# Designing a minibinder for a glyoxalase-like domain

A beta strand at a protein's surface offers backbone hydrogen bonds, but these look much the same on any strand. To recognize one in particular, a binder must also suit the side chains around it, in this case a mixture of small, hydrophobic and charged groups. The target was a glyoxalase-like domain-containing protein from Actinomycetota, and the binder was a 65-residue miniprotein. All structures and binding outcomes here are computational predictions, not measurements, and would need testing in the laboratory.

Target sequence: MSIGKFLAAVMDCRDPLALSTFWQQILGGDVDSQTATAEWVALSGVPGLGYLGFQKVPEKKVVKNRVHFDVDVESIDDAVVLAVAIGAKRVAGVVEEQTNYFQVMLDPEDNEFCFILRKKK

Starting binder sequence: DLVEEILYGLRGKKDKNGRYPRVIYKKSEISPEEVEAVAKRLREYIDIEVDEDDDRVYFQRKEKQ

Modelled complex:
């Protein structure tokens, strides 16, 4: 029995509108235009996640994030090209593991996330 | 810093065949001079192999003997 139920992920950020636009292109979902402000944007209907919020904070990122998203893709090369075109950066080379490949990325505010390509069984 | 990022990618556990994860670059993404400098710095921390094929460079931890 858990204490509560998962409700949403929220990213603290400097520019909620810009960062939510980036993540909408990565993950999908719809901007909740009724509540969007310079201080808060939400994406709803994000496949696999549901609700993703973006909350303005004054602090810059200074250390590696302790939470990150893994984003399932069919081609790392294609995903990187598309993501870089909208403001992401690639970090290091592709890592090959036993069951997958992964590519560490930075979003436009330097939050780490990974593209994951699962190997065929 | 490339060295730190490659070290991060190399931290994974061995697969069922006893092989460590590989960090892979296209040769268009890293120059031969960068490969040499990075490999030299990586060896200050861990034993690594550097391999190449026509298109790619691979960094991987060495097996202990």

In the starting model, the binder's first strand ran alongside the target, with backbone hydrogen bonds from binder Arg22 to target Glu96 and from binder Ile24 to target Val94. The binder's first helix and nearby loops supplied further contacts. Each design was made from the running best, initially this starting binder, and compared with it. All swaps were in the binder.

## 1. Glu36Lys + Arg56Tyr

This pair was expected to leave affinity essentially unchanged. Position 36 in the binder's second helix and position 56 in its third strand made no lasting contact with the target, before or after. Their distance from the interface probably explained why even a charge reversal mattered so little. Neither swap was kept.

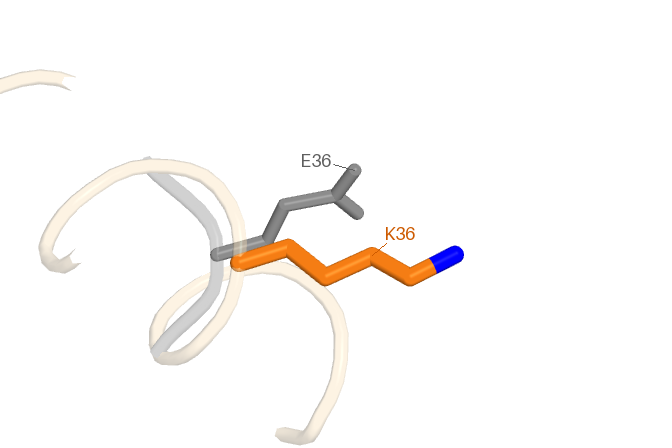
Glu36Lys, with no target residue close enough to draw; close-ups show old side chains in gray, new ones in orange and target residues in blue. Here and below, any dashes link polar atoms that lie close in one sampled model; only those that persist from model to model count as bonds in the text.

## 2. Glu5Gln + Arg22Leu + Tyr25Trp + Glu29Tyr

Affinity was expected to fall sharply, and the binder could no longer be placed reliably on the target. Binder Arg22 and Glu29 had formed salt bridges with target Glu96 and Arg90, which their uncharged replacements could not make. Binder Tyr25 had rested against target Ala92 and Gly93, and binder Glu5 against target Val91. With so much altered, no single swap could be blamed, and the design was discarded.

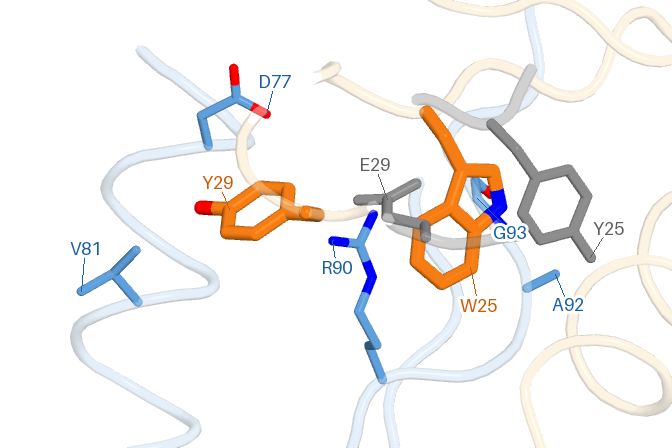
Tyr25Trp and Glu29Tyr with target Asp77, Val81, Arg90, Ala92 and Gly93.

## 3. Lys16Trp + Glu29Asp

These loop swaps were expected to reduce affinity. Binder Lys16 had grazed target Gln98, whereas tryptophan found no stable partner. Asp29 kept the negative charge but lost the salt bridge to target Arg90, plausibly because it was one methylene group shorter than glutamate. A new contact between binder Ile24 and target Tyr101 apparently did not compensate, so the starting binder remained the running best.

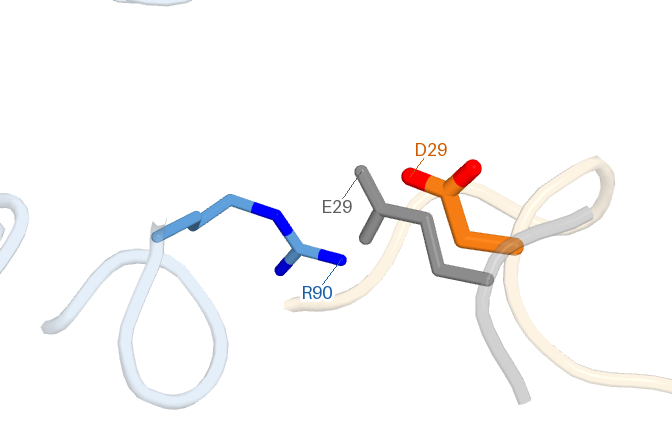
Glu29Asp with target Arg90.

## 4. Gly9Glu + Lys16Gln + Val23Pro + Tyr25Phe

The combination was expected to reduce affinity greatly, and it gave no dependable model of the complex. Binder Val23 had lain against target Gly93, and proline, which lacks an amide hydrogen, may have distorted the pairing strand. Phe25 lacked the hydroxyl with which tyrosine could bond to the Gly93 backbone. The other swaps put a charge near target Val95 and altered a faint contact with target Gln98. None was carried forward.

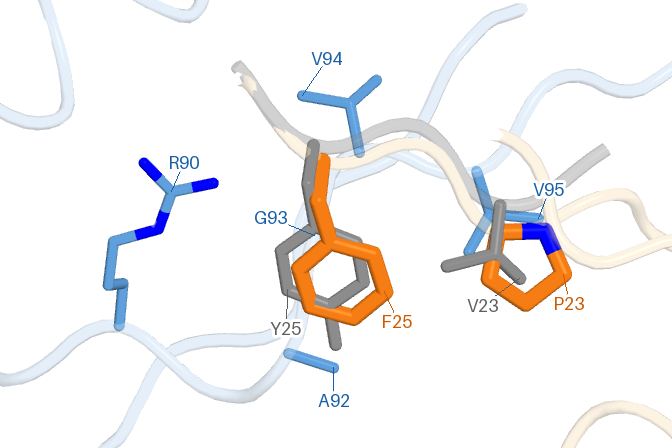
Tyr25Phe and Val23Pro with target Arg90, Ala92, Gly93, Val94 and Val95.

## 5. Pro21Lys + Ile24Val

A large loss of affinity was expected here, with the binder's placement left uncertain. Binder Pro21 had touched target Glu97 just before the first strand, and its rigid ring may have helped orient that strand. Valine could in principle make the same backbone hydrogen bond to target Val94 as Ile24, so the contacts alone did not explain the size of the loss. The running best stood.

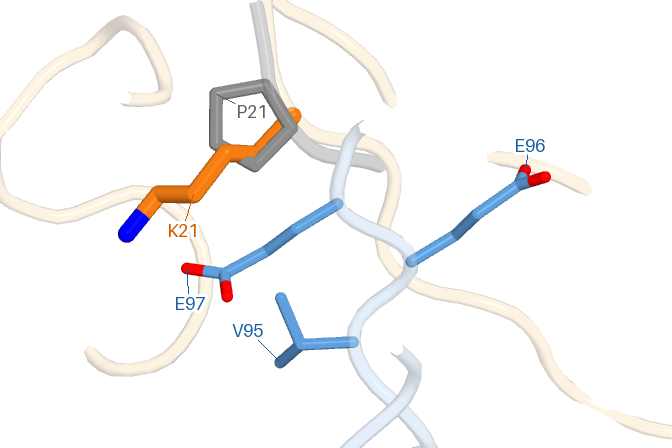
Pro21Lys with target Val95, Glu96 and Glu97.

## 6. Asp15Asn + Tyr25Glu

This design was expected to reduce affinity severely and yielded no trustworthy bound arrangement. Binder Asp15 had leaned against target Gln98, and asparagine preserved its shape while removing its charge. Glu25 was the more drastic change, placing a flexible acid where an aromatic ring had covered target Ala92 and Gly93. That made it the likelier cause, although the swaps were not separated. Both were dropped.

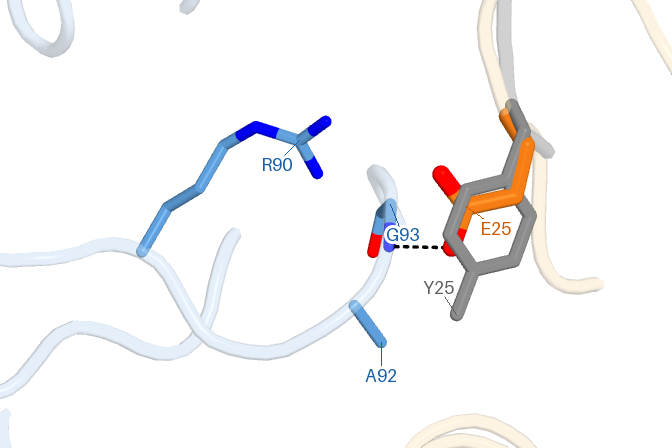
Tyr25Glu with target Arg90, Ala92 and Gly93.

## 7. Gly9Leu + Glu63Asp

Together these swaps were expected to enhance affinity. Gly9, in the binder's first helix, had only brushed target Val95, while leucine reached across and settled against it. Leucine also favors a helix more than glycine does. Position 63, in the binder's tail, stayed clear of the target, so the added hydrophobic contact was the more plausible source of the gain. This design became the running best.

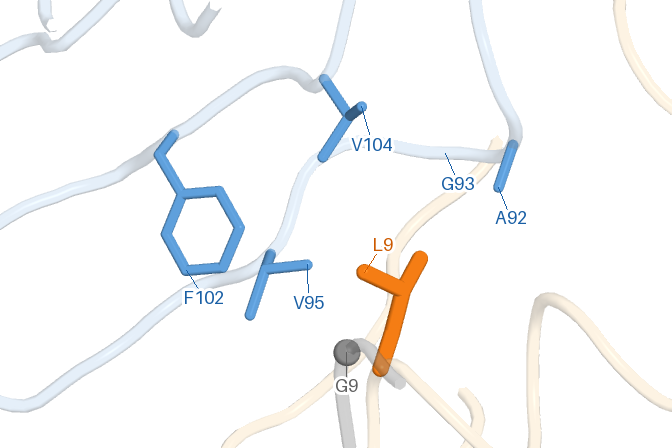
Gly9Leu with target Ala92, Gly93, Val95, Phe102 and Val104.

## 8. Lys16Ser + Glu36Lys

Affinity was expected to rise with this pair. In the running best, binder Lys16 had simply rested against target Gln98, whereas the small, polar serine formed a hydrogen bond with it. Lys36 made no contact and had been part of the neutral first design, which suggested that serine contributed more.

Contacts also shifted along the binder's first helix. Leu2 met target Ala92, Leu9 reached target Phe102, and Glu5 formed a salt bridge with target Lys64 as Tyr8 lost touch with that residue. Binder Glu29 fitted less closely against target Arg90 but kept its salt bridge. Both swaps were carried forward.

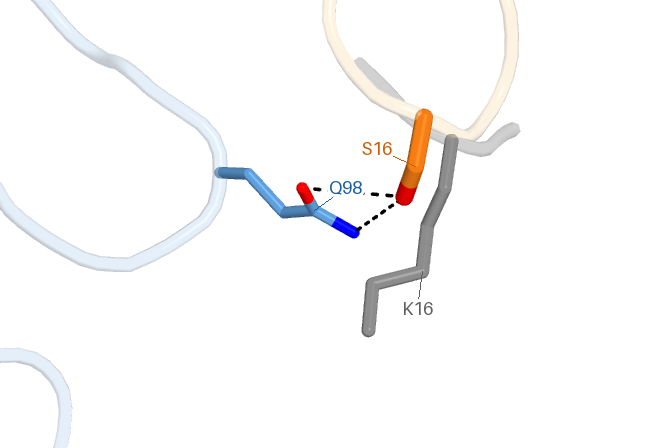
Lys16Ser with target Gln98.

## 9. Tyr8Lys + Leu9Gly + Asn17Asp + Arg56Tyr

These changes were expected to reduce affinity substantially. Returning binder position 9 to glycine removed the contact with target Phe102 and left only a glancing one with Val95. Asp17 lost asparagine's faint contact with target Gln98, and the salt bridge from binder Glu5 to target Lys64 disappeared. Positions 8 and 56 engaged the target in neither form. Uncovering the hydrophobic patch seemed the main cost, and the design was set aside.

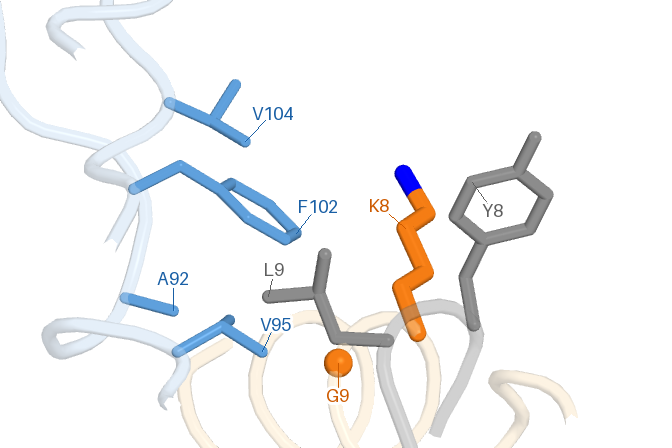
Leu9Gly and Tyr8Lys with target Ala92, Val95, Phe102 and Val104.

## 10. Glu33Ala + Asp47Phe + Ile48Val + Asp51Glu

No appreciable change in affinity was expected. These positions, in the binder's second helix, second strand and the loop between them, all lay outside the interface. Target Lys64 exchanged its salt bridge with binder Glu5 for a contact with binder Tyr8, suggesting that the bridge was dispensable. The running best was unchanged.

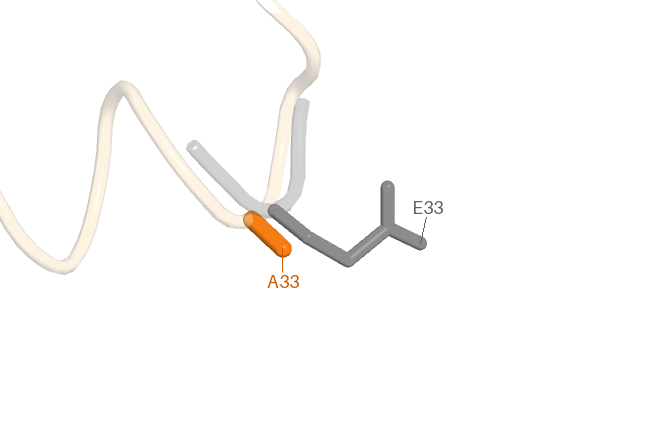
Glu33Ala, with no target residue near enough to be shown.

## 11. Glu5Phe + Leu9Gly + Ser16Lys + Ile24Ala

The expected reduction in affinity was large, and no reliable complex emerged. The design removed the leucine that covered target Val95 and Phe102 and the serine that bonded to target Gln98. It also placed a bulky ring where binder Glu5 had met target Val91 and Lys64. Alanine, a poorer strand former than isoleucine, may have loosened the pairing with target Val94. All these swaps were abandoned.

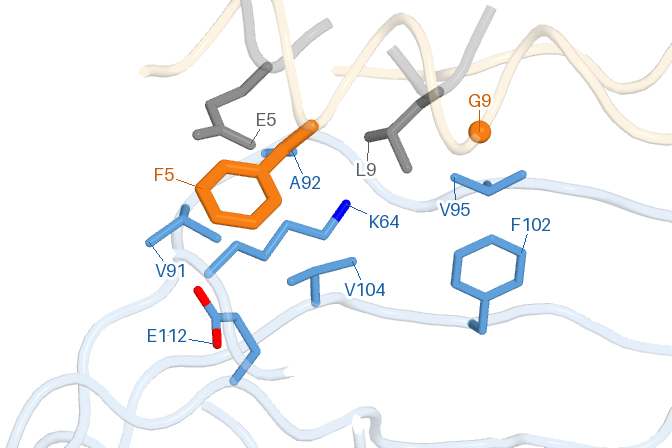
Glu5Phe and Leu9Gly with target Lys64, Val91, Ala92, Val95, Phe102, Val104 and Glu112.

## 12. Leu9Met + Arg22His + Tyr25Glu + Lys26Arg

Affinity was expected to drop steeply, and the bound position could not be established. Met9 remained hydrophobic, and Arg26 kept the charge with which binder Lys26 had paired with target Asp77. Histidine, shorter than arginine and mostly neutral, was probably a poor partner for target Glu96, while Glu25 removed the ring from target Ala92 and Gly93. These harsher changes could have masked any effect of the milder ones. Nothing was retained.

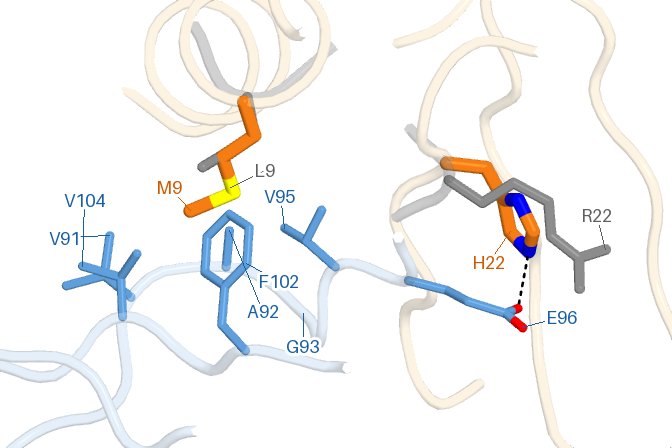
Leu9Met and Arg22His with target Val91, Ala92, Gly93, Val95, Glu96, Phe102 and Val104.

## 13. Tyr8Lys + Arg19Lys + Val38Ile + Ile48Val

This set was expected to enhance affinity. None of these binder positions held a persistent contact with the target before or after, and the salt bridge from binder Glu5 to target Lys64 was lost. The contacts therefore did not explain the gain, though subtle changes within the binder's fold might have contributed. The design became the running best, with all its swaps retained.

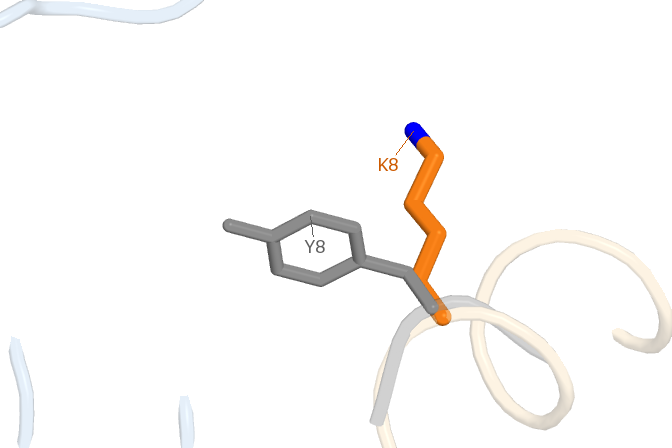
Tyr8Lys, with no target residue within drawing range.

## 14. Tyr25Phe + Asp47Tyr

A pronounced reduction in affinity was expected from this pair. Binder Phe25 still covered target Ala92 and Gly93, but the hydrogen bond to the Gly93 backbone was gone, and closer contact between binder Glu29 and target Arg90 did not make up the difference. Position 47 remained outside the interface and had tolerated an aromatic residue in design 10. The evidence thus pointed to the missing tyrosine hydroxyl, and the running best was kept.

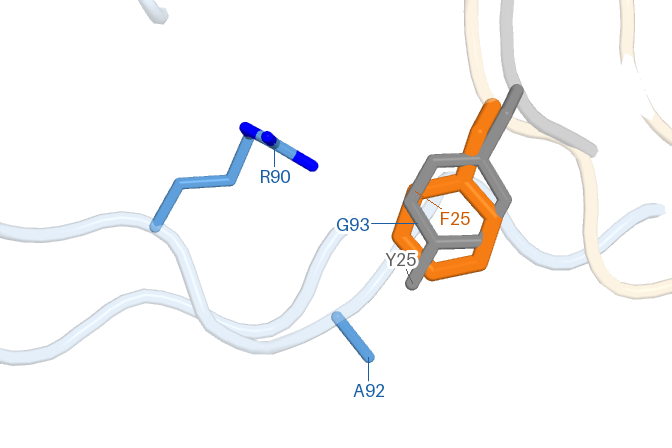
Tyr25Phe with target Arg90, Ala92 and Gly93.

## 15. Leu2Val + Leu9Gly + Tyr25Phe + Ile38Val

The design was expected to reduce affinity greatly. Binder Val2 preserved the contact with target Ala92, and position 38 stayed away from the target. However, Gly9 gave up most of the contact with the hydrophobic patch, and Phe25 again lacked the bond to target Gly93. These losses probably outweighed a new backbone hydrogen bond between binder Ser16 and target Gln98 and a snugger fit of binder Glu29 against target Arg90. The swaps were not adopted.

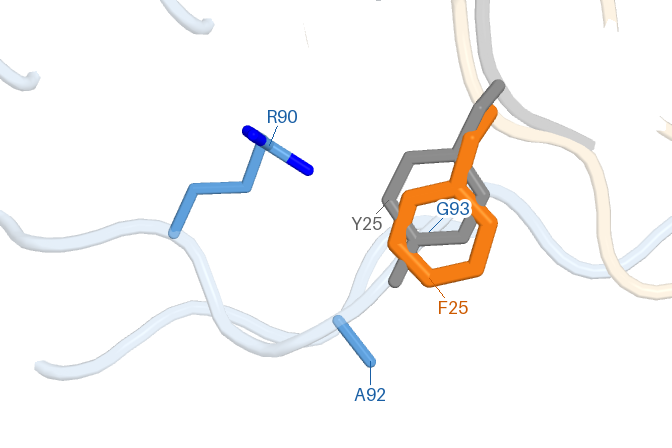
Tyr25Phe beside target Arg90, Ala92 and Gly93.

## 16. Leu9Lys + Asn17Asp

Affinity was expected to decline with these swaps. Binder Lys9 still lay against target Val95 and Phe102, presumably through its hydrocarbon stem, but it brought a charge to a nonpolar surface. Binder Asp17 only skimmed target Gln98, as asparagine had. The poorer chemical match at position 9 was a reasonable explanation, although a cost from the new acid could not be excluded. Neither swap was kept.

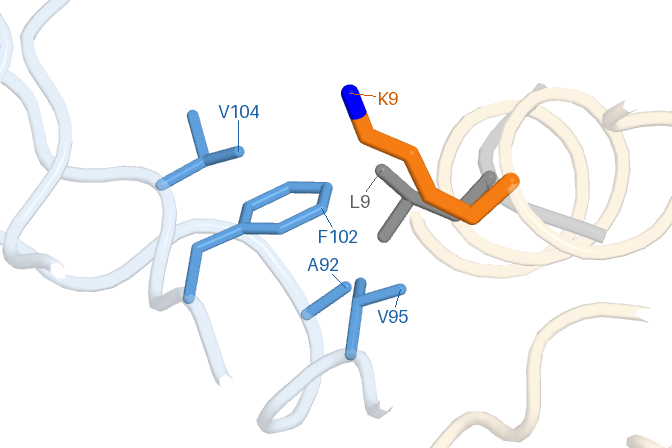
Leu9Lys with target Ala92, Val95, Phe102 and Val104.

## What the predictions favor

Design 13 was the best overall, with a confidently modelled interface and a predicted affinity far above that of the starting binder. It carried Tyr8Lys + Gly9Leu + Lys16Ser + Arg19Lys + Glu36Lys + Val38Ile + Ile48Val + Glu63Asp.

Final binder sequence: DLVEEILKLLRGKKDSNGKYPRVIYKKSEISPEEVKAIAKRLREYIDVEVDEDDDRVYFQRKDKQ

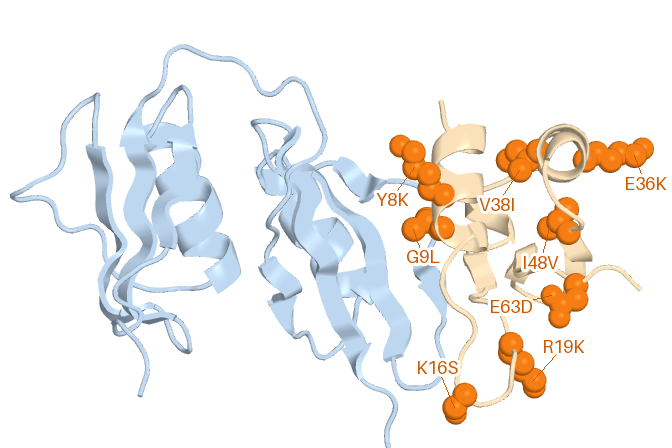
The final complex, with the target in pale blue, the binder in pale orange and side chains that differ from the start as orange spheres.

The predictions favored an intact binder strand from Arg22 to Lys26, paired through its backbone with target Val94 and Glu96. Within it, Tyr25 supplied both a ring for target Ala92 and Gly93 and a hydroxyl for the Gly93 backbone. Long charged side chains flanked this pairing, with binder Arg22, Lys26 and Glu29 meeting target Glu96, Asp77 and Arg90, respectively.

Beside the strand, the models favored a hydrophobic leucine at binder position 9 for target Val95 and Phe102, and a small hydrogen-bonding serine at position 16 for target Gln98. Binder Leu2, Glu5, Asp15 and Val23 completed the interface, against target Ala92, Val91, Gln98 and Gly93.

Because swaps came in groups, the individual preferences remained inferences. With that caution, the predictions argued against glycine or a charge at position 9, any tested replacement of Tyr25, a shorter acid at position 29, loss of the positive charge at position 22, and changes likely to disturb the pairing strand or the proline leading into it.